# Editing a nanobody against a lactose/cellobiose transporter subunit

The surface covered by this nanobody was a largely helical face of PTS lactose/cellobiose transporter subunit IIA from Entomospira. Hydrophobic side chains and small alanines lay there among glutamates and lysines.

Target sequence: MSEELNLEEAIFTIIASAGEARGKVFEAMSLAEAGKIGEAKARYAEADTELHAAHKIQTGFIQQESGGNPVEISMLFLHAQDHLMTAISEKALTEKIINLHAKVADLDARLRALEGK

Starting nanobody sequence: QVQLVESGGGLVQAGGSLRLSCAASGFTSSIRVAWWYRQAPGKEREWVAAITIRGGLTWYADSVKGRFTISRDNAKNTVYLQMNSLKPEDTAVYYCNVTVPGGSGSLERYWGQGTQVTVSA

This is the structural model for those sequences.
Amino acid sequence: MSEELNLEEAIFTIIASAGEARGKVFEAMSLAEAGKIGEAKARYAEADTELHAAHKIQTGFIQQESGGNPVEISMLFLHAQDHLMTAISEKALTEKIINLHAKVADLDARLRALEGK
Amino acid sequence: QVQLVESGGGLVQAGGSLRLSCAASGFTSSIRVAWWYRQAPGKEREWVAAITIRGGLTWYADSVKGRFTISRDNAKNTVYLQMNSLKPEDTAVYYCNVTVPGGSGSLERYWGQGTQVTVSA
Repeated sequence: MSEELNLEEAIFTIIASAGEARGKVFEAMSLAEAGKIGEAKARYAEADTELHAAHKIQTGFIQQESGGNPVEISMLFLHAQDHLMTAISEKALTEKIINLHAKVADLDARLRALEGK
Repeated sequence: QVQLVESGGGLVQAGGSLRLSCAASGFTSSIRVAWWYRQAPGKEREWVAAITIRGGLTWYADSVKGRFTISRDNAKNTVYLQMNSLKPEDTAVYYCNVTVPGGSGSLERYWGQGTQVTVSA
């Protein structure tokens, strides 16, 4: 059953979801390095889903502050935001890395074809 | 279907210890955060401990810090609360709660039925 999260509950949940997303993007990078581009993209999509959940929580606090209701800032809140921003950055870079590996795989296939195997 | 089953509650003298367990079953998605809450008579329910399932990061309410320890056994899909140096003010119904991914990027929370902990003077 869905329930509203208070600030402390939101903090812990953001950290957990960001951690899960980070794990999945690193798995996606390992798959891309092994040439398994389709699997890498699938794992990347799972990470995106995790970050969407965490981002909705953060967006709720941003909207609260924009509406003139200040959010209490604590070291735990800042720590949660750091986890979220780090995971978002890693996800964005992972997309680029997967695309690069896809290009390398394509170029390798074209080169092998030209070399006549 | 989805179930959380708490156990380990009971009556104990002040200064004693209890270990609560929360066994989770029927989840199709991995649990992200597990919580222990408590509710004393006439009071609002409050969280006392939390753990992230990945990574094992833990947090405690000030009233229990140093006395309570949350842990998990991912192979058994079970979360524990070790309660030491119990005080009469720890008397409450203790609830397990978990946060899991829902559809469309939402997060869902599930509650157990609760287990009574009574600490006598």

Residues are numbered sequentially along each chain, not by an antibody scheme, and every edit refers to the binder. All structures and binding outcomes were computed, not measured.

## Design 1: L57Y+S104G

In the binder, L57 of CDR2 grazed target I15, and S104 of CDR3 grazed target K56. The pair of edits did essentially nothing to predicted binding, so the starting design was retained. Y57 lightly touched target I15 and H83, while G104 made no steady contact. Both positions seemed peripheral.

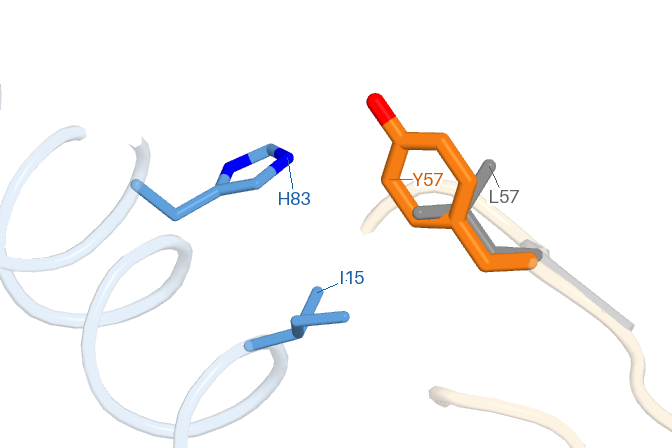
L57Y is shown with target I15 and H83, with the old side chain gray, the new one orange and target residues blue. In every panel, a dashed line is a polar contact in that particular model; the text goes by what most predictions agree on, which may be fewer bonds.

## Design 2: V33I+T52S+L107F

V33 in CDR1 brushed target F12, T13 and A16, T52 in CDR2 rested on A16, and L107 in CDR3 lay against T13 and A53. Adding these edits was expected to tighten binding, and the result became the best design so far.

I33 packed against target F12 and A16, and F107 extended the leucine's contacts to I57, while S52 only grazed A16. The larger hydrophobic side chains probably filled the interface better, although no edit was tested alone.

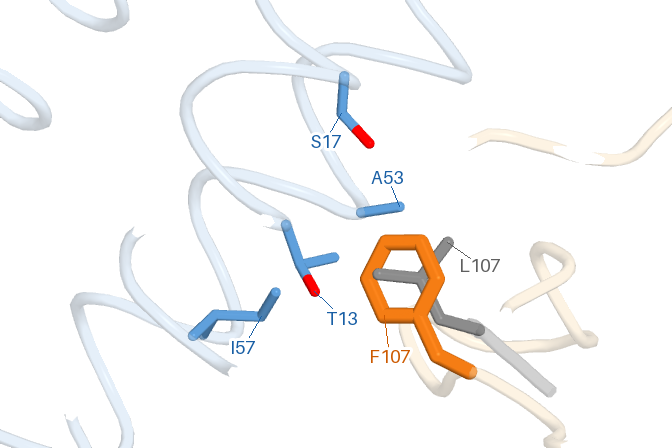
L107F is shown with target T13, S17, A53 and I57.

## Design 3: R32Q+W35Y+F107L

R32 in CDR1 lay against target E20 and formed a salt bridge with E50, close to the like-charged K24. Binder W35 covered target E9 and F12, and F107 covered T13, A53 and I57.

The binder with these edits was predicted to fall far short of the best design so far and was dropped. It had no reliable modelled position on the target. Losing a salt bridge while shrinking two aromatic side chains may have removed too much support.

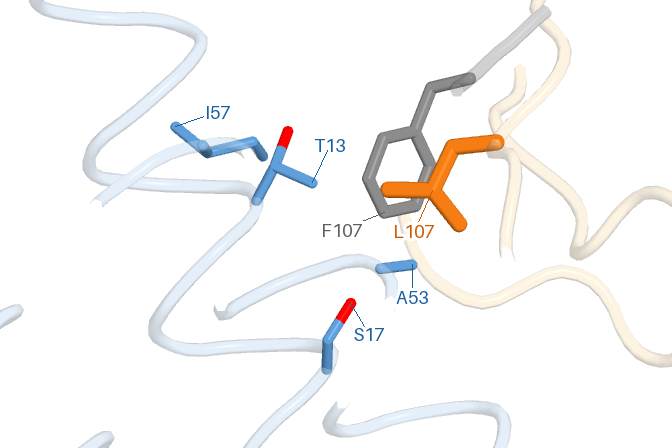
F107L is shown with target T13, S17, A53 and I57.

## Design 4: R32Y+P101S

R32 still paired with target E50 near K24, while P101 in CDR3 barely reached E50. Predicted binding improved after these edits, and both were carried forward.

Y32 spread over target A16, S17, E20 and E50 and hydrogen-bonded to E50, while S101 brushed T49 and E50. Binder S30 gained hydrogen bonds to target E20 and K24, although binder R109 lost its salt bridge to E9. Tyrosine plausibly offered broad packing and a polar tip without placing positive charge beside K24, but the serine may also have contributed.

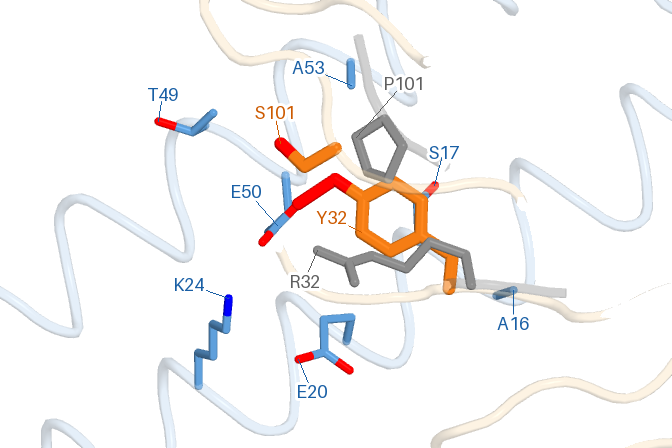
R32Y+P101S is shown with target A16, S17, E20, K24, T49, E50 and A53.

## Design 5: N97R+G103V

In CDR3, N97 had no steady target contact and G103 just touched target T49. For the binder carrying both edits, predicted association was strongly disfavored relative to the best design so far, and they were discarded. No dependable complex emerged. The sparse original contacts did not explain this, though a change in loop shape was possible.

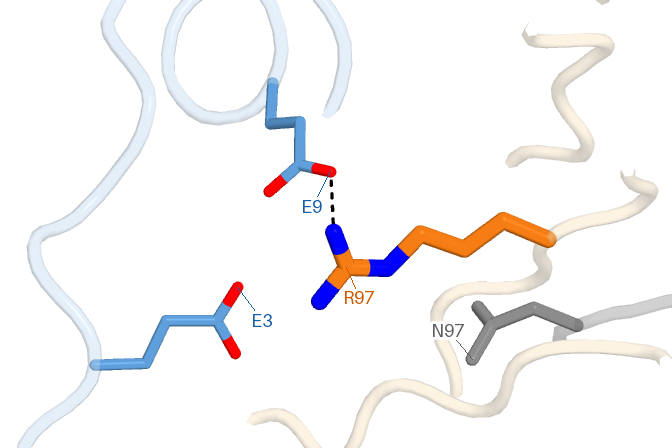
N97R is shown with target E3 and E9.

## Design 6: Y32F+R109E

Y32 lay across target A16, S17, E20 and E50, hydrogen-bonding to the last. R109 in CDR3 packed against target L5 and formed a salt bridge with E3. These CDR1 and CDR3 edits greatly weakened predicted binding and were rejected.

The binder could not be placed with confidence. Phenylalanine lacks tyrosine's hydrogen-bonding hydroxyl, and glutamate at 109 would probably repel target E3. Either could have been responsible.

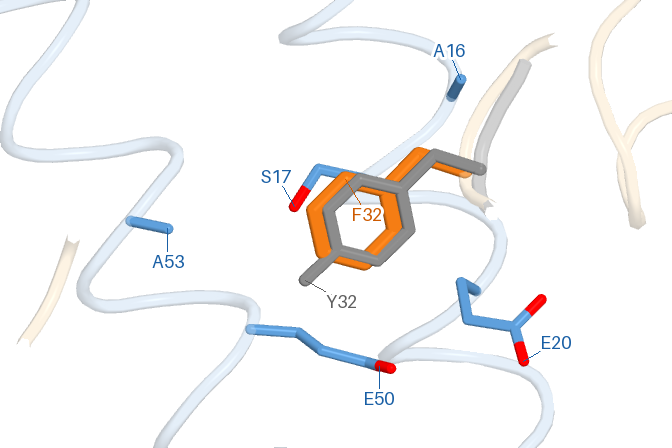
Y32F is shown with target A16, S17, E20, E50 and A53.

## Design 7: G103H+F107L

G103 grazed target T49, and F107 lay against T13, S17, A53 and I57. This variant made little difference to predicted binding, leaving design 4 as the best design so far.

H103 found no steady partner. L107 kept target T13 and I57, while binder Y32 picked up A53. Leucine apparently sufficed here, suggesting that F107L alone did not account for design 3.

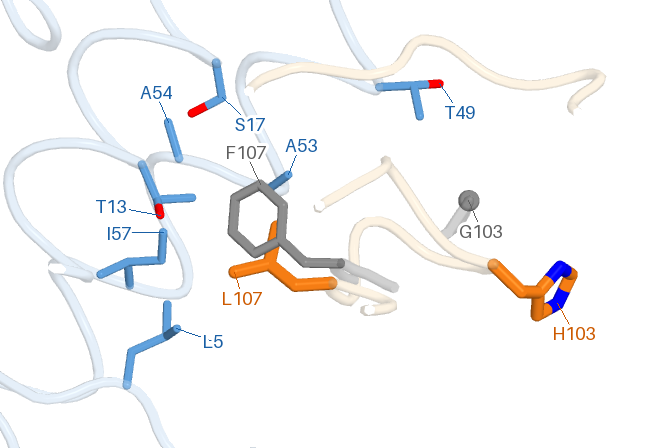
G103H+F107L is shown with target L5, T13, S17, T49, A53, A54 and I57.

## Design 8: G55S+G102S

Neither G55 in CDR2 nor G102 in CDR3 touched the target consistently. Adding serine at both positions was expected to make binding tighter, and this became the best design so far.

The serines made no steady target contacts either. Elsewhere, binder Y32 gained packing with target A53, binder W47 with E8, and binder R54 with G19. Serine restricts a backbone more than glycine does, so the edits may have helped indirectly by steadying the loops.

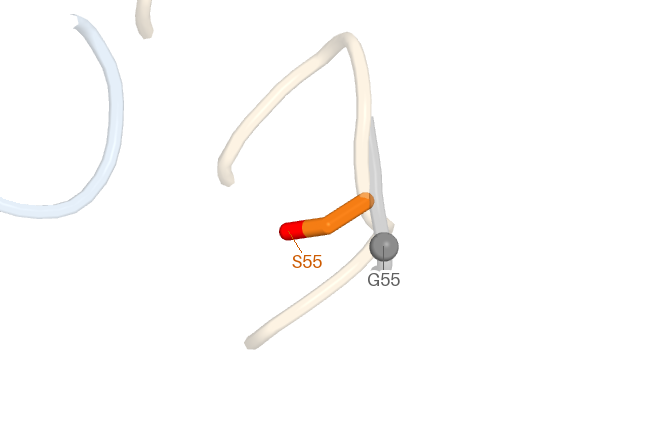
G55S is shown, with no target residue close enough to be drawn.

## Design 9: S30D+S104R

S30 in CDR1 hydrogen-bonded to target E20 and K24, while S104 now grazed T49. The binder with these edits greatly underperformed the best design so far in the prediction and was set aside.

D30 formed a salt bridge with target K24 but sat near the negative E20 and E50. R104 still only grazed T49, and binder S101 lost a hydrogen bond to E50. Repulsion around the aspartate may have outweighed its new salt bridge.

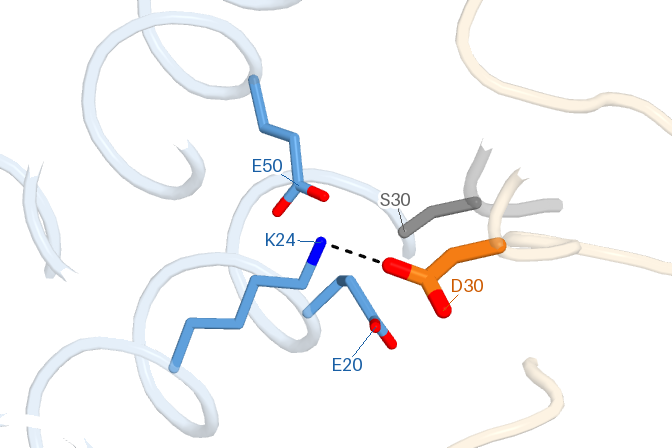
S30D is shown with target E20, K24 and E50.

## Design 10: S30W+S101A+S106K

Each serine made hydrogen bonds to the target: S30 to E20 and K24, S101 to E50, and S106 in CDR3 to K56. Predicted binding deteriorated sharply after the edits, and none was kept.

No trustworthy binding arrangement was found. All three hydroxyls were gone, tryptophan may have crowded the site, and lysine may have repelled target K56.

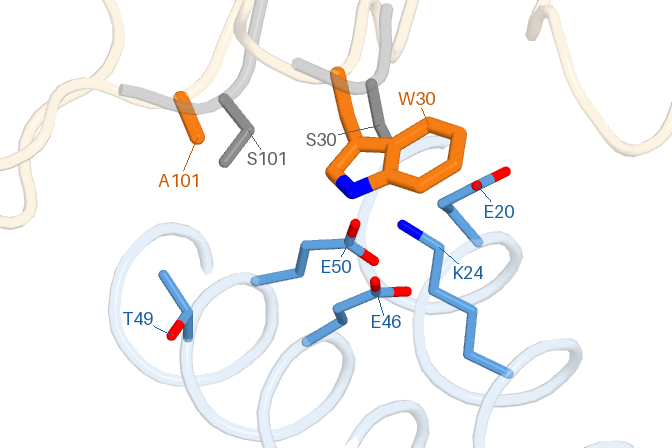
S30W+S101A is shown with target E20, K24, E46, T49 and E50.

## Design 11: Y32K+I33V

Y32 covered target A16, S17, E20, E50 and A53, and I33 packed against F12, T13 and A16. For the binder carrying Y32K+I33V, modelled association was much less favorable than for the best design so far, which stayed in place.

K32 formed salt bridges with target E20 and E50, but approached K24 and no longer covered A16, S17 or A53. V33 only brushed its neighbors, and binder S30 lost its hydrogen bond to K24. Charge pairing apparently could not replace the lost packing.

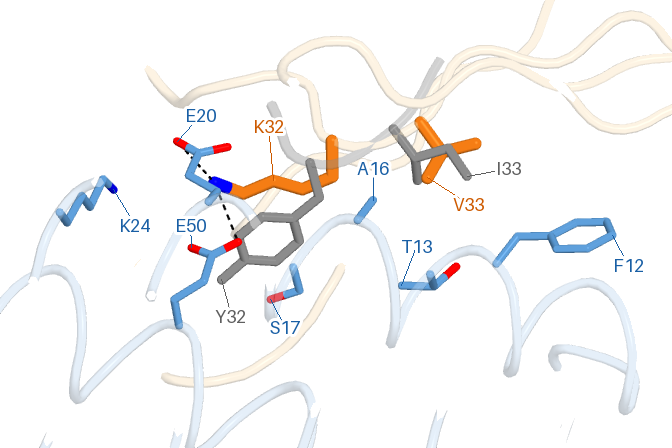
Y32K+I33V is shown with target F12, T13, A16, S17, E20, K24 and E50.

## Design 12: R54G+S106P

R54 in CDR2 ran along target G19, E20 and G23, forming salt bridges with E20 and E27. S106 hydrogen-bonded to target K56. These CDR2 and CDR3 edits weakened predicted binding substantially and were not adopted.

G54 barely reached target E20, and P106 only brushed S2 and K56. Binder S30 and Y32 also lost some contacts. Removing polar anchors from both loops probably loosened the interface.

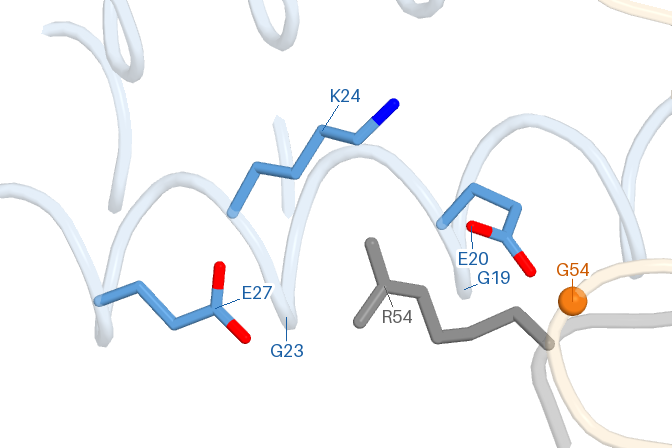
R54G is shown with target G19, E20, G23, K24 and E27.

## Design 13: R54Y+G105H

R54 paired with target E20 and E27, while G105 in CDR3 skimmed T49, H52, A53 and K56. The predicted effect of this variant was a large reduction in binding, so it was dropped.

Y54 preserved packing along target G19, E20 and G23, but not the salt bridges. H105 lay against target H52 and made a backbone hydrogen bond with K56, while binder S101 lost its bond to E50. Position 54 may have needed its charge, or the histidine may have disturbed CDR3.

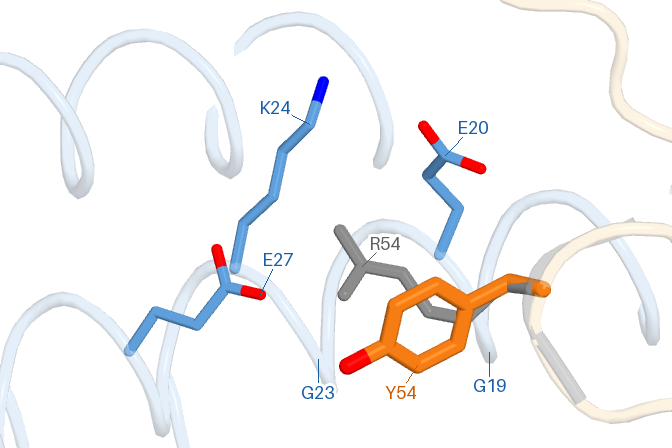
R54Y is shown with target G19, E20, G23, K24 and E27.

## Design 14: Y32R+I33V+F107L

These edits restored starting residues. Y32 and I33 together covered target F12, T13, A16, S17, E20, E50 and A53, while F107 now lay against L5 and I57. Adding the edits was expected to make binding far weaker, and they were discarded.

R32 regained its salt bridge with target E50 but covered less surface, V33 made only light contact, and L107 packed against A53 and I57. Binder S30 lost its hydrogen bonds. Since F107L had been tolerated in design 7, the CDR1 edits were the likelier cause.

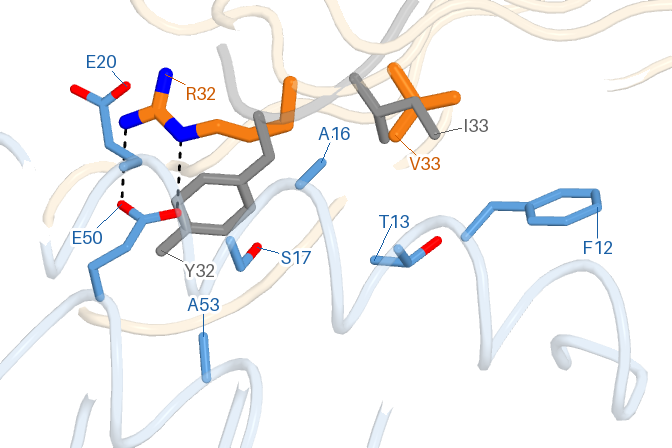
Y32R+I33V is shown with target F12, T13, A16, S17, E20, E50 and A53.

## Design 15: S30G+W59Y+G105Y

S30 bonded to target E20 and K24, W59 in CDR2 rested on F12 and I15, and G105 skimmed the helix from T49 to K56. The binder with these edits was predicted to trail the best design so far by a wide margin and was rejected.

G30 made no steady contact, and Y59 kept target F12 but lost I15. Y105 packed against target T49 and H52, while binder S101 again lost its bond to E50. The added packing evidently did not offset the losses.

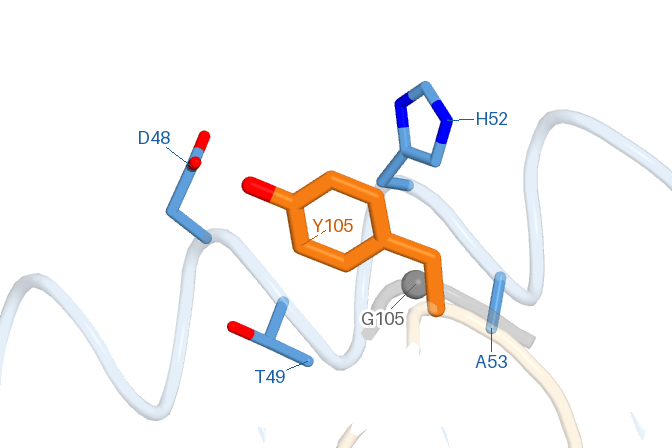
G105Y is shown with target D48, T49, H52 and A53.

## Design 16: S30A+Y32L

S30 hydrogen-bonded to target E20 and K24, and Y32 to E50. Predicted binding deteriorated after these edits, though less severely than in design 15, and they were not kept.

A30 only grazed target E20. L32 packed against S17, E20 and E50 but lacked the hydrogen bond and did not reach A16 or A53. Binder F107 gained contact with target T13, S17 and A53, which may have partly compensated for the missing hydroxyls.

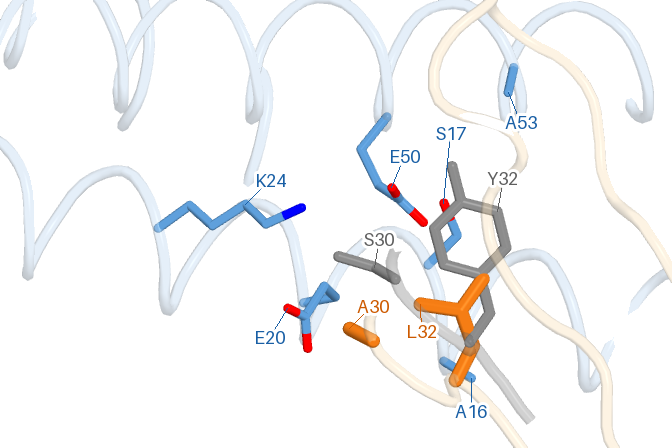
S30A+Y32L is shown with target A16, S17, E20, K24, E50 and A53.

## What the predictions favored

Design 8 was the best overall, combining R32Y, V33I, T52S, G55S, P101S, G102S and L107F. It had a confidently modelled interface and was predicted to bind far better than the starting nanobody.

Final sequence: QVQLVESGGGLVQAGGSLRLSCAASGFTSSIYIAWWYRQAPGKEREWVAAISIRSGLTWYADSVKGRFTISRDNAKNTVYLQMNSLKPEDTAVYYCNVTVSSGSGSFERYWGQGTQVTVSA

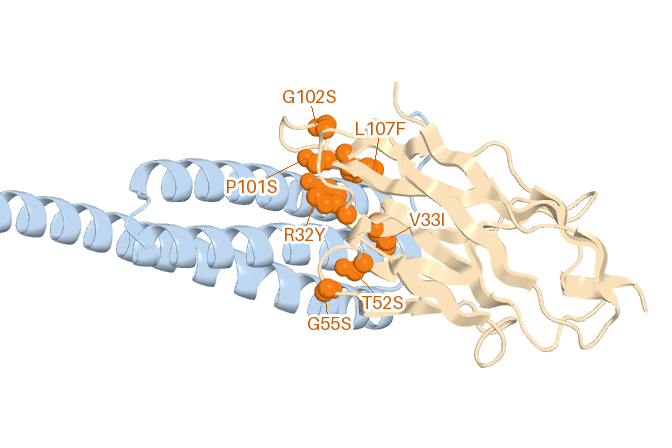
The final complex is shown with the target pale blue, the binder pale orange and side chains that differ from the start as orange spheres.

Because edits came in groups, preferences at single positions remained inferences. The predictions favored hydrophobic cover for the target surface around F12, I15 and A16, supplied by binder I33, W35, W47 and W59. Phenylalanine or leucine at binder position 107 suited target I57.

Around target E20, K24 and E50, they favored neutral hydrogen-bonding side chains: serine at binder positions 30 and 101, and tyrosine, with its broad ring, at 32. Toward the edges, binder R54 paired with target E20 and E27, binder R109 with E3, and binder S106 with K56. Framework Y37 and W111 hydrogen-bonded to target E9 and E3, respectively. Serines at binder positions 55 and 102 were favored as a pair despite making no steady contact.

The predictions disfavored designs that put charge at binder positions 30 or 32, removed the arginines at 54 or 109, stripped the interface hydroxyls, or added bulk at 105.